# Designing a minibinder for a Pseudomonas pilus chaperone

A phenylalanine sits among arginines and lysines on one strand of the target, a fimbria/pilus periplasmic chaperone from Pseudomonas aeruginosa. A 70-residue minibinder is modelled against this site. All structures here are predictions, and every verdict on binding is computed from their interfaces rather than measured.

Target: MDSRTVADHPIEGSRVIYQGSDKEASINVVNRSGLETVMQSRVSIPDERDDAPFITIKPLTLISPNGQQMLRVLHAGQSLPEDRESLFWLNILDIPRNPRQADTRKFAIRQRLKLFYRPARLSQ

Starting binder: DFSKVEVSAKQVGNTIIFEITLTYSRNQEKSIEELIKEAKKIAEEAVKKYPPPPGFGDDMFFIFIFQEAE

Computed backbone of the complex, before any changes:
């Protein structure tokens, strides 16, 4: 298991661990609404202004009603400390494409999950 | 239950955009669905505090930002 699905399990779901010895980390994003959603994903540093050395595969994609998508995160190759974990944010924005008529308030959900880079030296 | 709630509102054209940042503790056990229900209650209170101008009744948009406390 290289990552965990976080949508319904907050005890386990606040964190993604990117093992430095792996080529990627992944999580399963679940759309529990009855509407198709647009999922946008991005990795940032804590102040959100600078690029993080990680990319997400298919950073803009659709998730079927009540469906799911695997979100893959790859290290972009920039050097990171080998003697400690580094913290980043994985941002997942979900926008329902056709909000329900009875709900006069349209909404989007953004989840900011902690992404820890764990160097291979610390993964024993 | 949220350890911090931040609300802001701004007008873009005919739309009022509410950004509601909801910070939860690492140990909270509620599902994302229950957190969304709570966030919607907070949105109702925000609308009372920042009522839309006349003519904007249906042009509100909410961005709920869920994050774990640092």
């Amino acid at each position: 298991m290289d990552s965990r699905t976080v949508a319904d399990h907050p005890i386990e779901g606040s964190r993604v661990i990117y093992q430095g010895s792996d080529k990627e980390a992944s999580i399963n994003v679940v759309n529990r609404s009855g509407l198709e959603t647009v999922m946008q994903s991005r990795v940032s540093i804590p102040d959100e202004r600078d690029d993080a050395p990680f990319i997400t595969i298919k950073p803009l994609t659709l998730i079927s009603p009540n469906g799911q998508q695997m979100l893959r995160v790859l290290h972009a190759g920039q050097s990171l400390p080998e003697d400690r974990e580094s913290l980043f944010w994985l941002n997942i924005l979900d926008i329902p494409r056709n909000p329900r008529q009875a709900d006069t308030r349209k909404f989007a959900i953004r989840q900011r999950l902690k992404l820890f880079y764990r160097p291979a030296r610390l993964s024993q | 239950d949220f350890s911090k709630v931040e609300v802001s509102a701004k007008q873009v054209g005919n739309t009022i955009i509410f950004e509601i940042t909801l910070t939860y503790s690492r140990n909270q056990e509620k599902s994302i669905e229950e957190l969304i229900k709570e966030a919607k209650k907070i949105a109702e209170e925000a609308v009372k505090k920042y009522p839309p101008p006349p003519g904007f009744g249906d042009d509100m948009f909410f961005i709920f930002i869920f994050q774990e406390a640092e």

At the start, the binder's third strand forms backbone hydrogen bonds with target K106, A108, R110 and R112, while its first helix rests on target F107 and I109. Each mutant of the binder is made from, and compared with, the baseline, meaning the best design so far.

## The pairing strand and a nearby loop

What does E68R do at the end of the binder's third strand?

The mutant scores far below the baseline and is dropped. Binder E68 lies against target K114 and forms a salt bridge with it, whereas the arginine mutant cannot be placed reliably. Repulsion between positive charges is a likely cause.

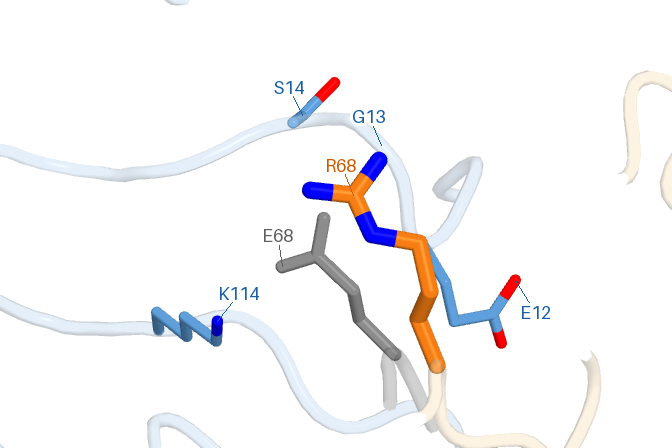
E68R is shown with the old side chain in gray, the new one in orange, and target E12, G13, S14 and K114 in blue. Throughout, dashed lines are the polar contacts of just the one model drawn; the description keeps to bonds found in a majority of the models.

How does I63K fare, midway along that strand?

It is predicted to bind worse, so isoleucine stays. Binder I63 only grazes target A108, and with lysine the binding geometry becomes uncertain. An added positive charge may be unwelcome beside such a basic strand.

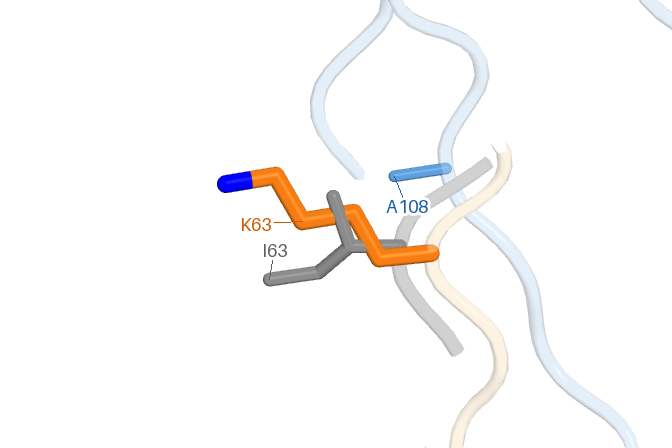
I63K is shown beside target A108.

What about F64L, one position further on?

This mutant scores above the baseline and replaces it. Like phenylalanine, leucine lies against target F107 and I109 and makes backbone hydrogen bonds with A108 and R110. Elsewhere, binder E44 gains a salt bridge to target R105, while binder F61 and E68 lose their packing with target F107 and K114, respectively. The smaller hydrophobic side chain may let the helix and strand settle differently.

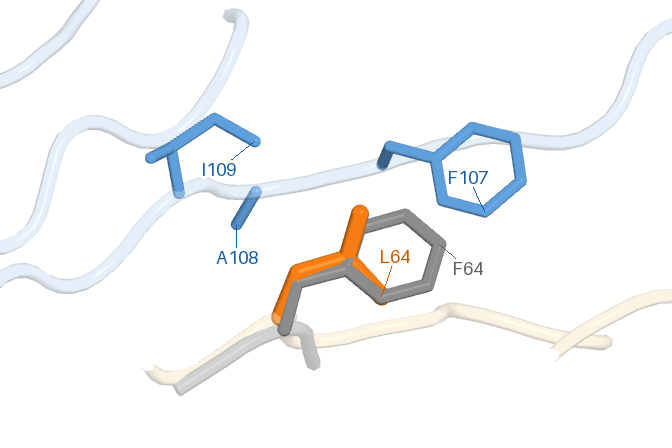
F64L appears with target F107, A108 and I109.

Does Q28R, in the loop before the first helix, make a difference?

It scores level with the baseline and is not kept. Glutamine just brushes target I11, and arginine finds no lasting partner, which suggests that the position contributes little.

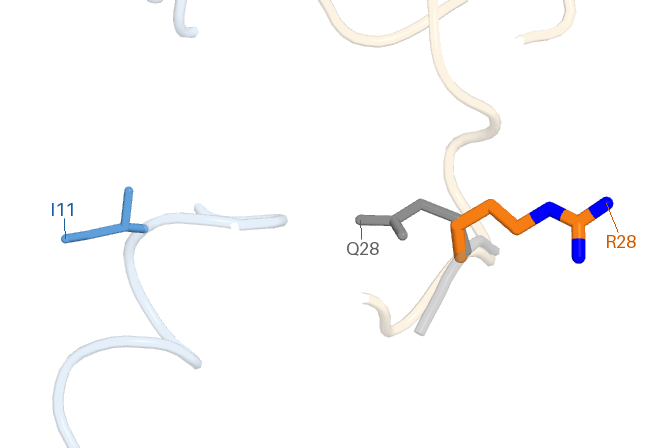
Q28R is drawn near target I11.

What follows from I65T in the pairing strand?

The mutation is expected to help and joins the baseline. Threonine keeps isoleucine's contact with target R110 and R112 and adds a hydrogen bond to R110. Both side chains are beta-branched and suit a strand, but a hydroxyl is plausibly the better neighbour for arginines.

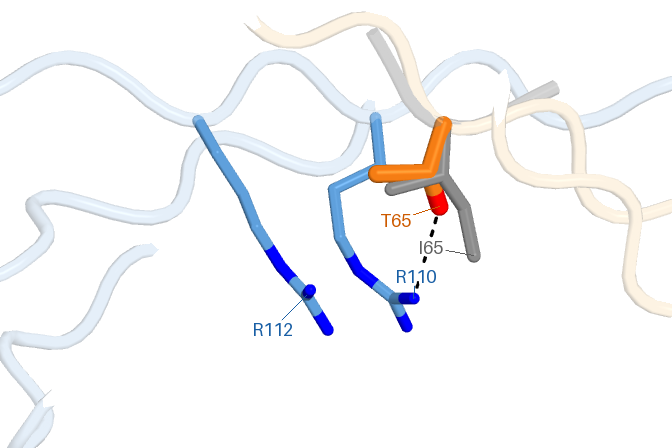
I65T is shown with target R110 and R112.

## The helix and the strand beside it

What happens when I36F in the helix is combined with M60E and T65I in the strand?

The mutant is predicted to bind far worse, and the baseline stands. Binder F36 retains contact with target I109 and also reaches P10. Where binder M60 only skims target R105 and K106, E60 forms a salt bridge with the former and a backbone hydrogen bond with the latter. Restoring isoleucine at 65 removes the hydrogen bond to target R110.

Although further contacts appear, binder K40 leaves target F107 and binder E44 leaves target R105. The bulkier F36 may displace the helix, but the three mutations are not separated here.

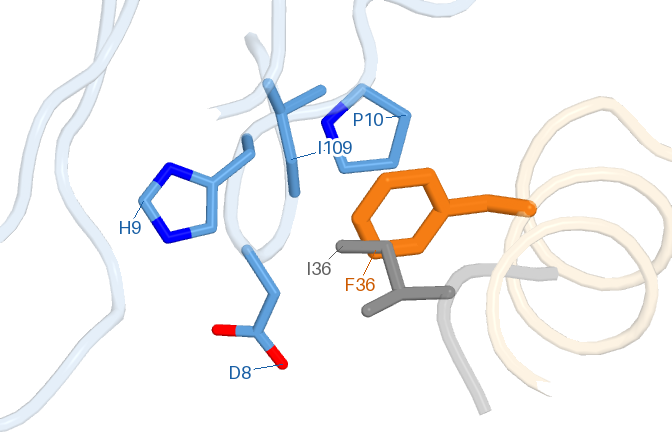
I36F appears with target D8, H9, P10 and I109.

How do Y24F in the second strand, E44R in the helix and T65Y in the third strand fare together?

They score far below the baseline and are discarded. In the baseline, binder Y24 grazes target P10, binder E44 pairs with target R105, and binder T65 hydrogen-bonds to target R110. The mutant yields no dependable complex. Setting arginine opposite target R105 is a reasonable suspect, though either aromatic substitution could contribute.

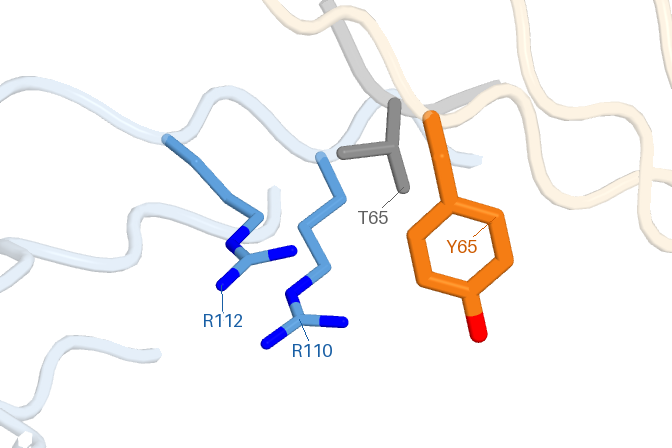
T65Y is drawn with target R110 and R112.

What does Q67Y bring, late in the pairing strand?

It is expected to hurt, so glutamine remains. In this baseline, binder Q67 makes only glancing contact with target R112, while tyrosine rests against it. That closer contact does not explain the lower score.

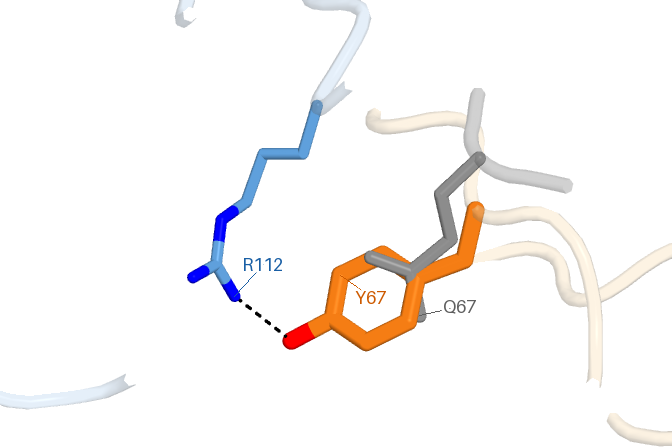
Q67Y is shown next to target R112.

What is the effect of I32L and L35R in the helix, with M60L in the strand?

The mutant is predicted to bind better and becomes the baseline. Binder position 32 trades faint contacts with target P10 and R32 for packing against target Q111. Position 35 stays peripheral, brushing target E12 instead of I11. Binder L60, whose predecessor makes only marginal contact, lies against target R105 and forms backbone hydrogen bonds with T104 and K106. Longer strand pairing and a better seated helix may both matter, but no single mutation can take the credit.

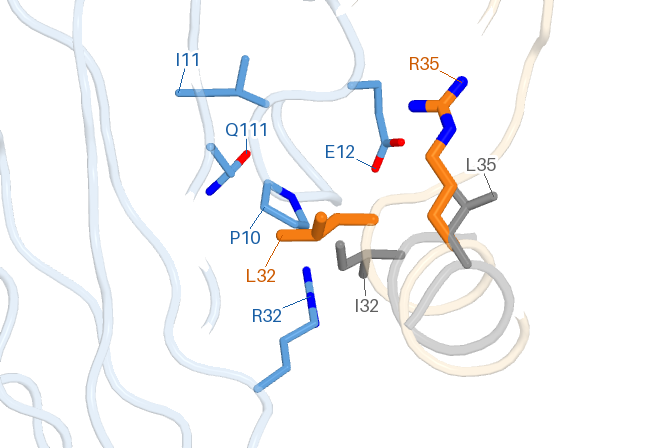
I32L and L35R appear with target P10, I11, E12, R32 and Q111.

## The loop and the middle of the strand

How does the loop respond to Q28D?

The score is essentially unchanged, and glutamine stays. Neither side chain holds on to the target. Together with Q28R, this suggests that the position tolerates either charge.

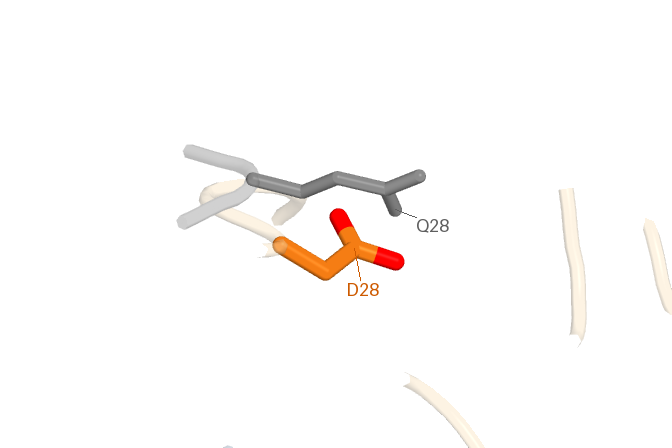
Q28D is shown with no target residue close enough to draw.

What does I63L do in the strand?

It scores about the same as the baseline and is not adopted. Isoleucine lightly touches target L93 and A108, and leucine sits more fully against A108. Taken with I63K, the result suggests that avoiding lysine matters more here than the exact hydrophobic shape.

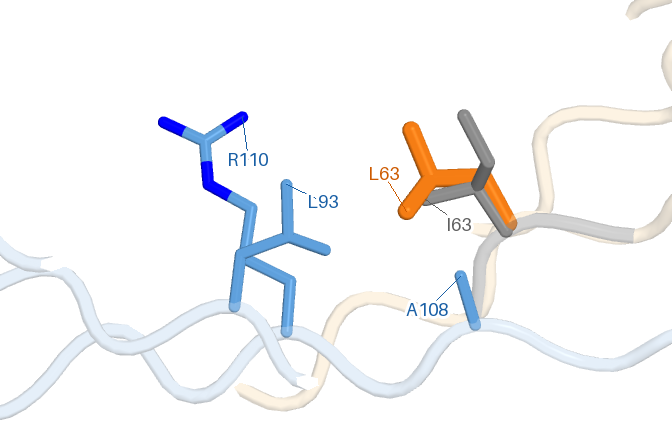
I63L is drawn with target L93, A108 and R110.

And N27K, back in the loop?

Predicted binding hardly moves, so the baseline holds. Neither asparagine nor lysine has a consistent target partner. The salt bridge from binder E68 to target K114 disappears without evident cost, which cautions against treating that bridge as essential.

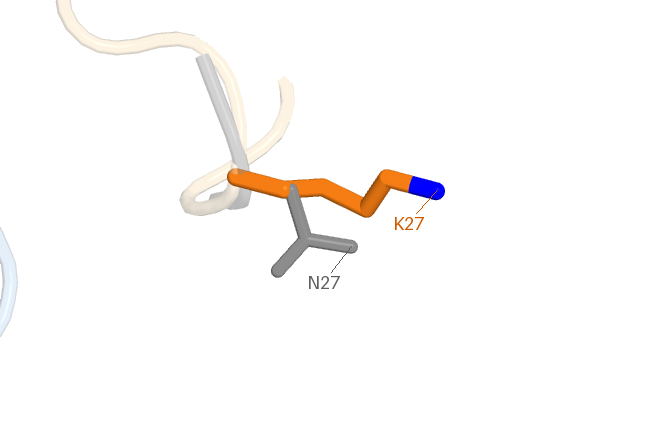
N27K is shown without target residues, as none lies near enough.

## Side chains along the paired strands

What comes of Y24P in the second strand, with F62T and E68F in the third?

The combination scores below the baseline and is set aside. Proline gives up tyrosine's faint contacts with target G13 and S14. Binder T62 keeps the backbone pairing and the contact with target F107, but no longer reaches R105. Binder F68 exchanges glutamate's hydrogen bond to target S14 and salt bridge to K114 for packing against Q111 and L113 and a backbone hydrogen bond with R112.

Some packing is gained elsewhere, while binder E44 loses its salt bridge to target R105. The lost polar contacts could be responsible, as could a proline in a strand.

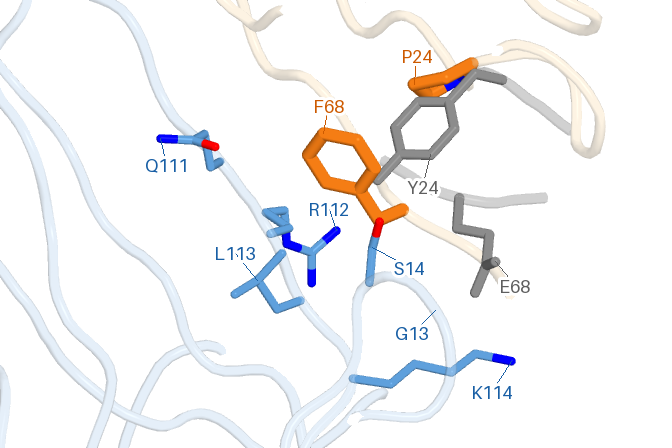
E68F and Y24P appear with target G13, S14, Q111, R112, L113 and K114.

How does F62W fare on its own?

Tryptophan is expected to hurt, and phenylalanine is retained. The backbone hydrogen bonds to target K106 and A108 survive, as does the contact with F107, but packing against target R105 is lost, just as with threonine. Phenylalanine may fit the space between target R105 and F107 better than either replacement.

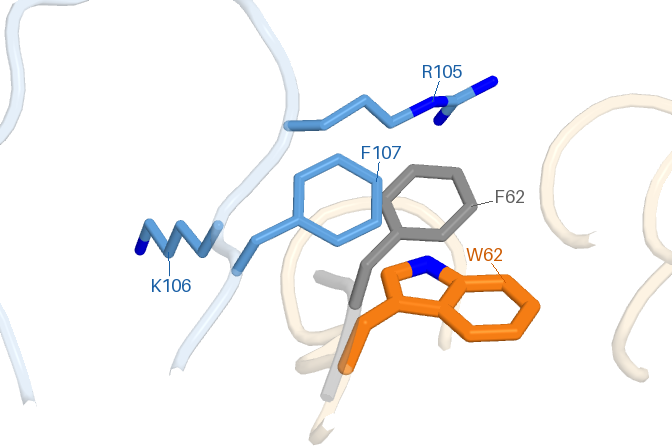
F62W is shown with target R105, K106 and F107.

What if A43L in the helix accompanies Q67L and E68D in the strand?

This mutant is predicted to bind far worse and is not carried forward. In the baseline, binder A43 just reaches target F107, binder Q67 hydrogen-bonds to target R112, and binder E68 engages target S14 and K114. The mutant's placement is too uncertain to read contacts from. Crowding at 43, loss of a polar group at 67 and shorter reach at 68 are all possible causes.

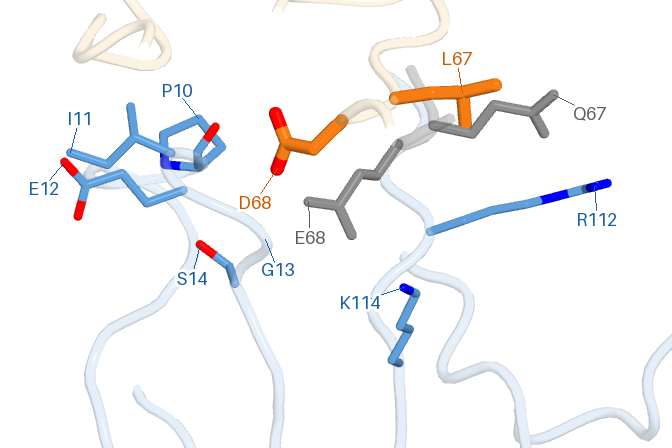
E68D and Q67L are drawn with target P10, I11, E12, G13, S14, R112 and K114.

What does F66R change in the pairing strand?

It scores far below the baseline, which keeps F66. Arginine preserves the backbone hydrogen bonds with target R110 and R112 and adds a hydrogen bond to Q111. However, the ring's contact with target I109 vanishes, and binder L32 parts from target Q111. The new bond and some packing gained elsewhere apparently cannot replace hydrophobic cover over target I109.

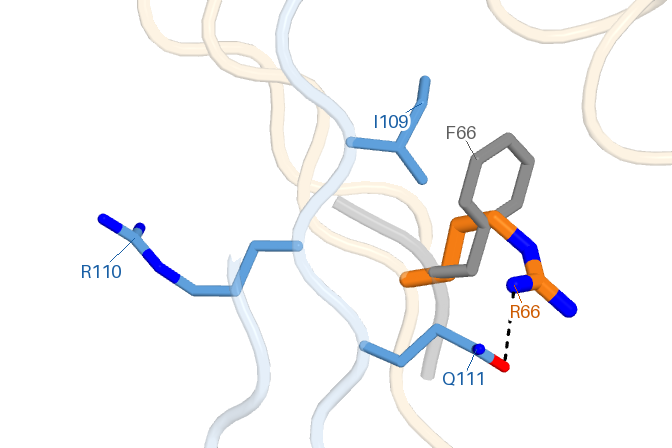
F66R appears with target I109, R110 and Q111.

What about D59E, in the loop leading into that strand?

It is predicted to bind about as well as the baseline, and aspartate stays. Both acids form a salt bridge with target K106, so side-chain length seems unimportant here.

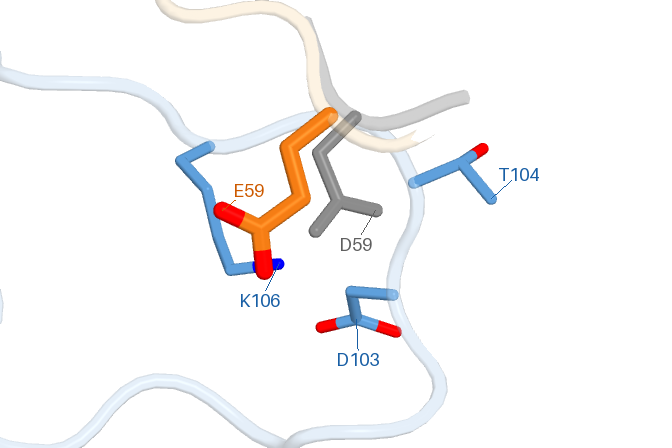
D59E is shown with target D103, T104 and K106.

## The whole interface

The best design carries I32L, L35R, M60L, F64L and I65T. It scores far above the starting binder, and its interface is predicted with confidence.

Final binder: DFSKVEVSAKQVGNTIIFEITLTYSRNQEKSLEERIKEAKKIAEEAVKKYPPPPGFGDDLFFILTFQEAE

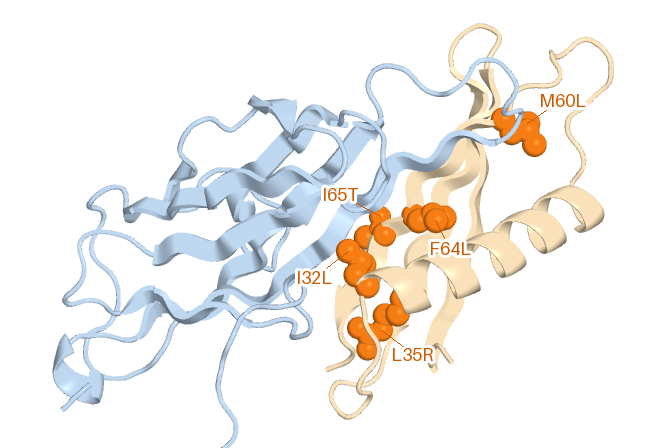
The final complex shows the target in pale blue and the binder in pale orange, with side chains that differ from the start as orange spheres.

The predictions favor a binder strand that pairs with target T104 through R112, using the backbone at binder positions 60, 62, 64 and 66. Its side chains there are hydrophobic: L60 and F62 against target R105, and F62, L64 and F66 over target F107 and I109. Size matters, with leucine preferred to phenylalanine at 64 and phenylalanine to tryptophan at 62. From the helix, binder L32, I36 and K40 cover target Q111, I109 and F107, respectively.

Around that core, the favored design meets the target's positive charges with polar and acidic groups. Binder T65 lies against target R110 and R112, although its hydrogen bond is absent from the final model, and binder Q67 hydrogen-bonds to target R112. Binder E44, D59 and E68 pair with target R105, K106 and K114, respectively.

Binder loop positions 27 and 28 tolerate the charges tried. The pairing strand is less forgiving: the predictions argue against tyrosine at 67, lysine at 63 and, above all, arginine at 66 or 68.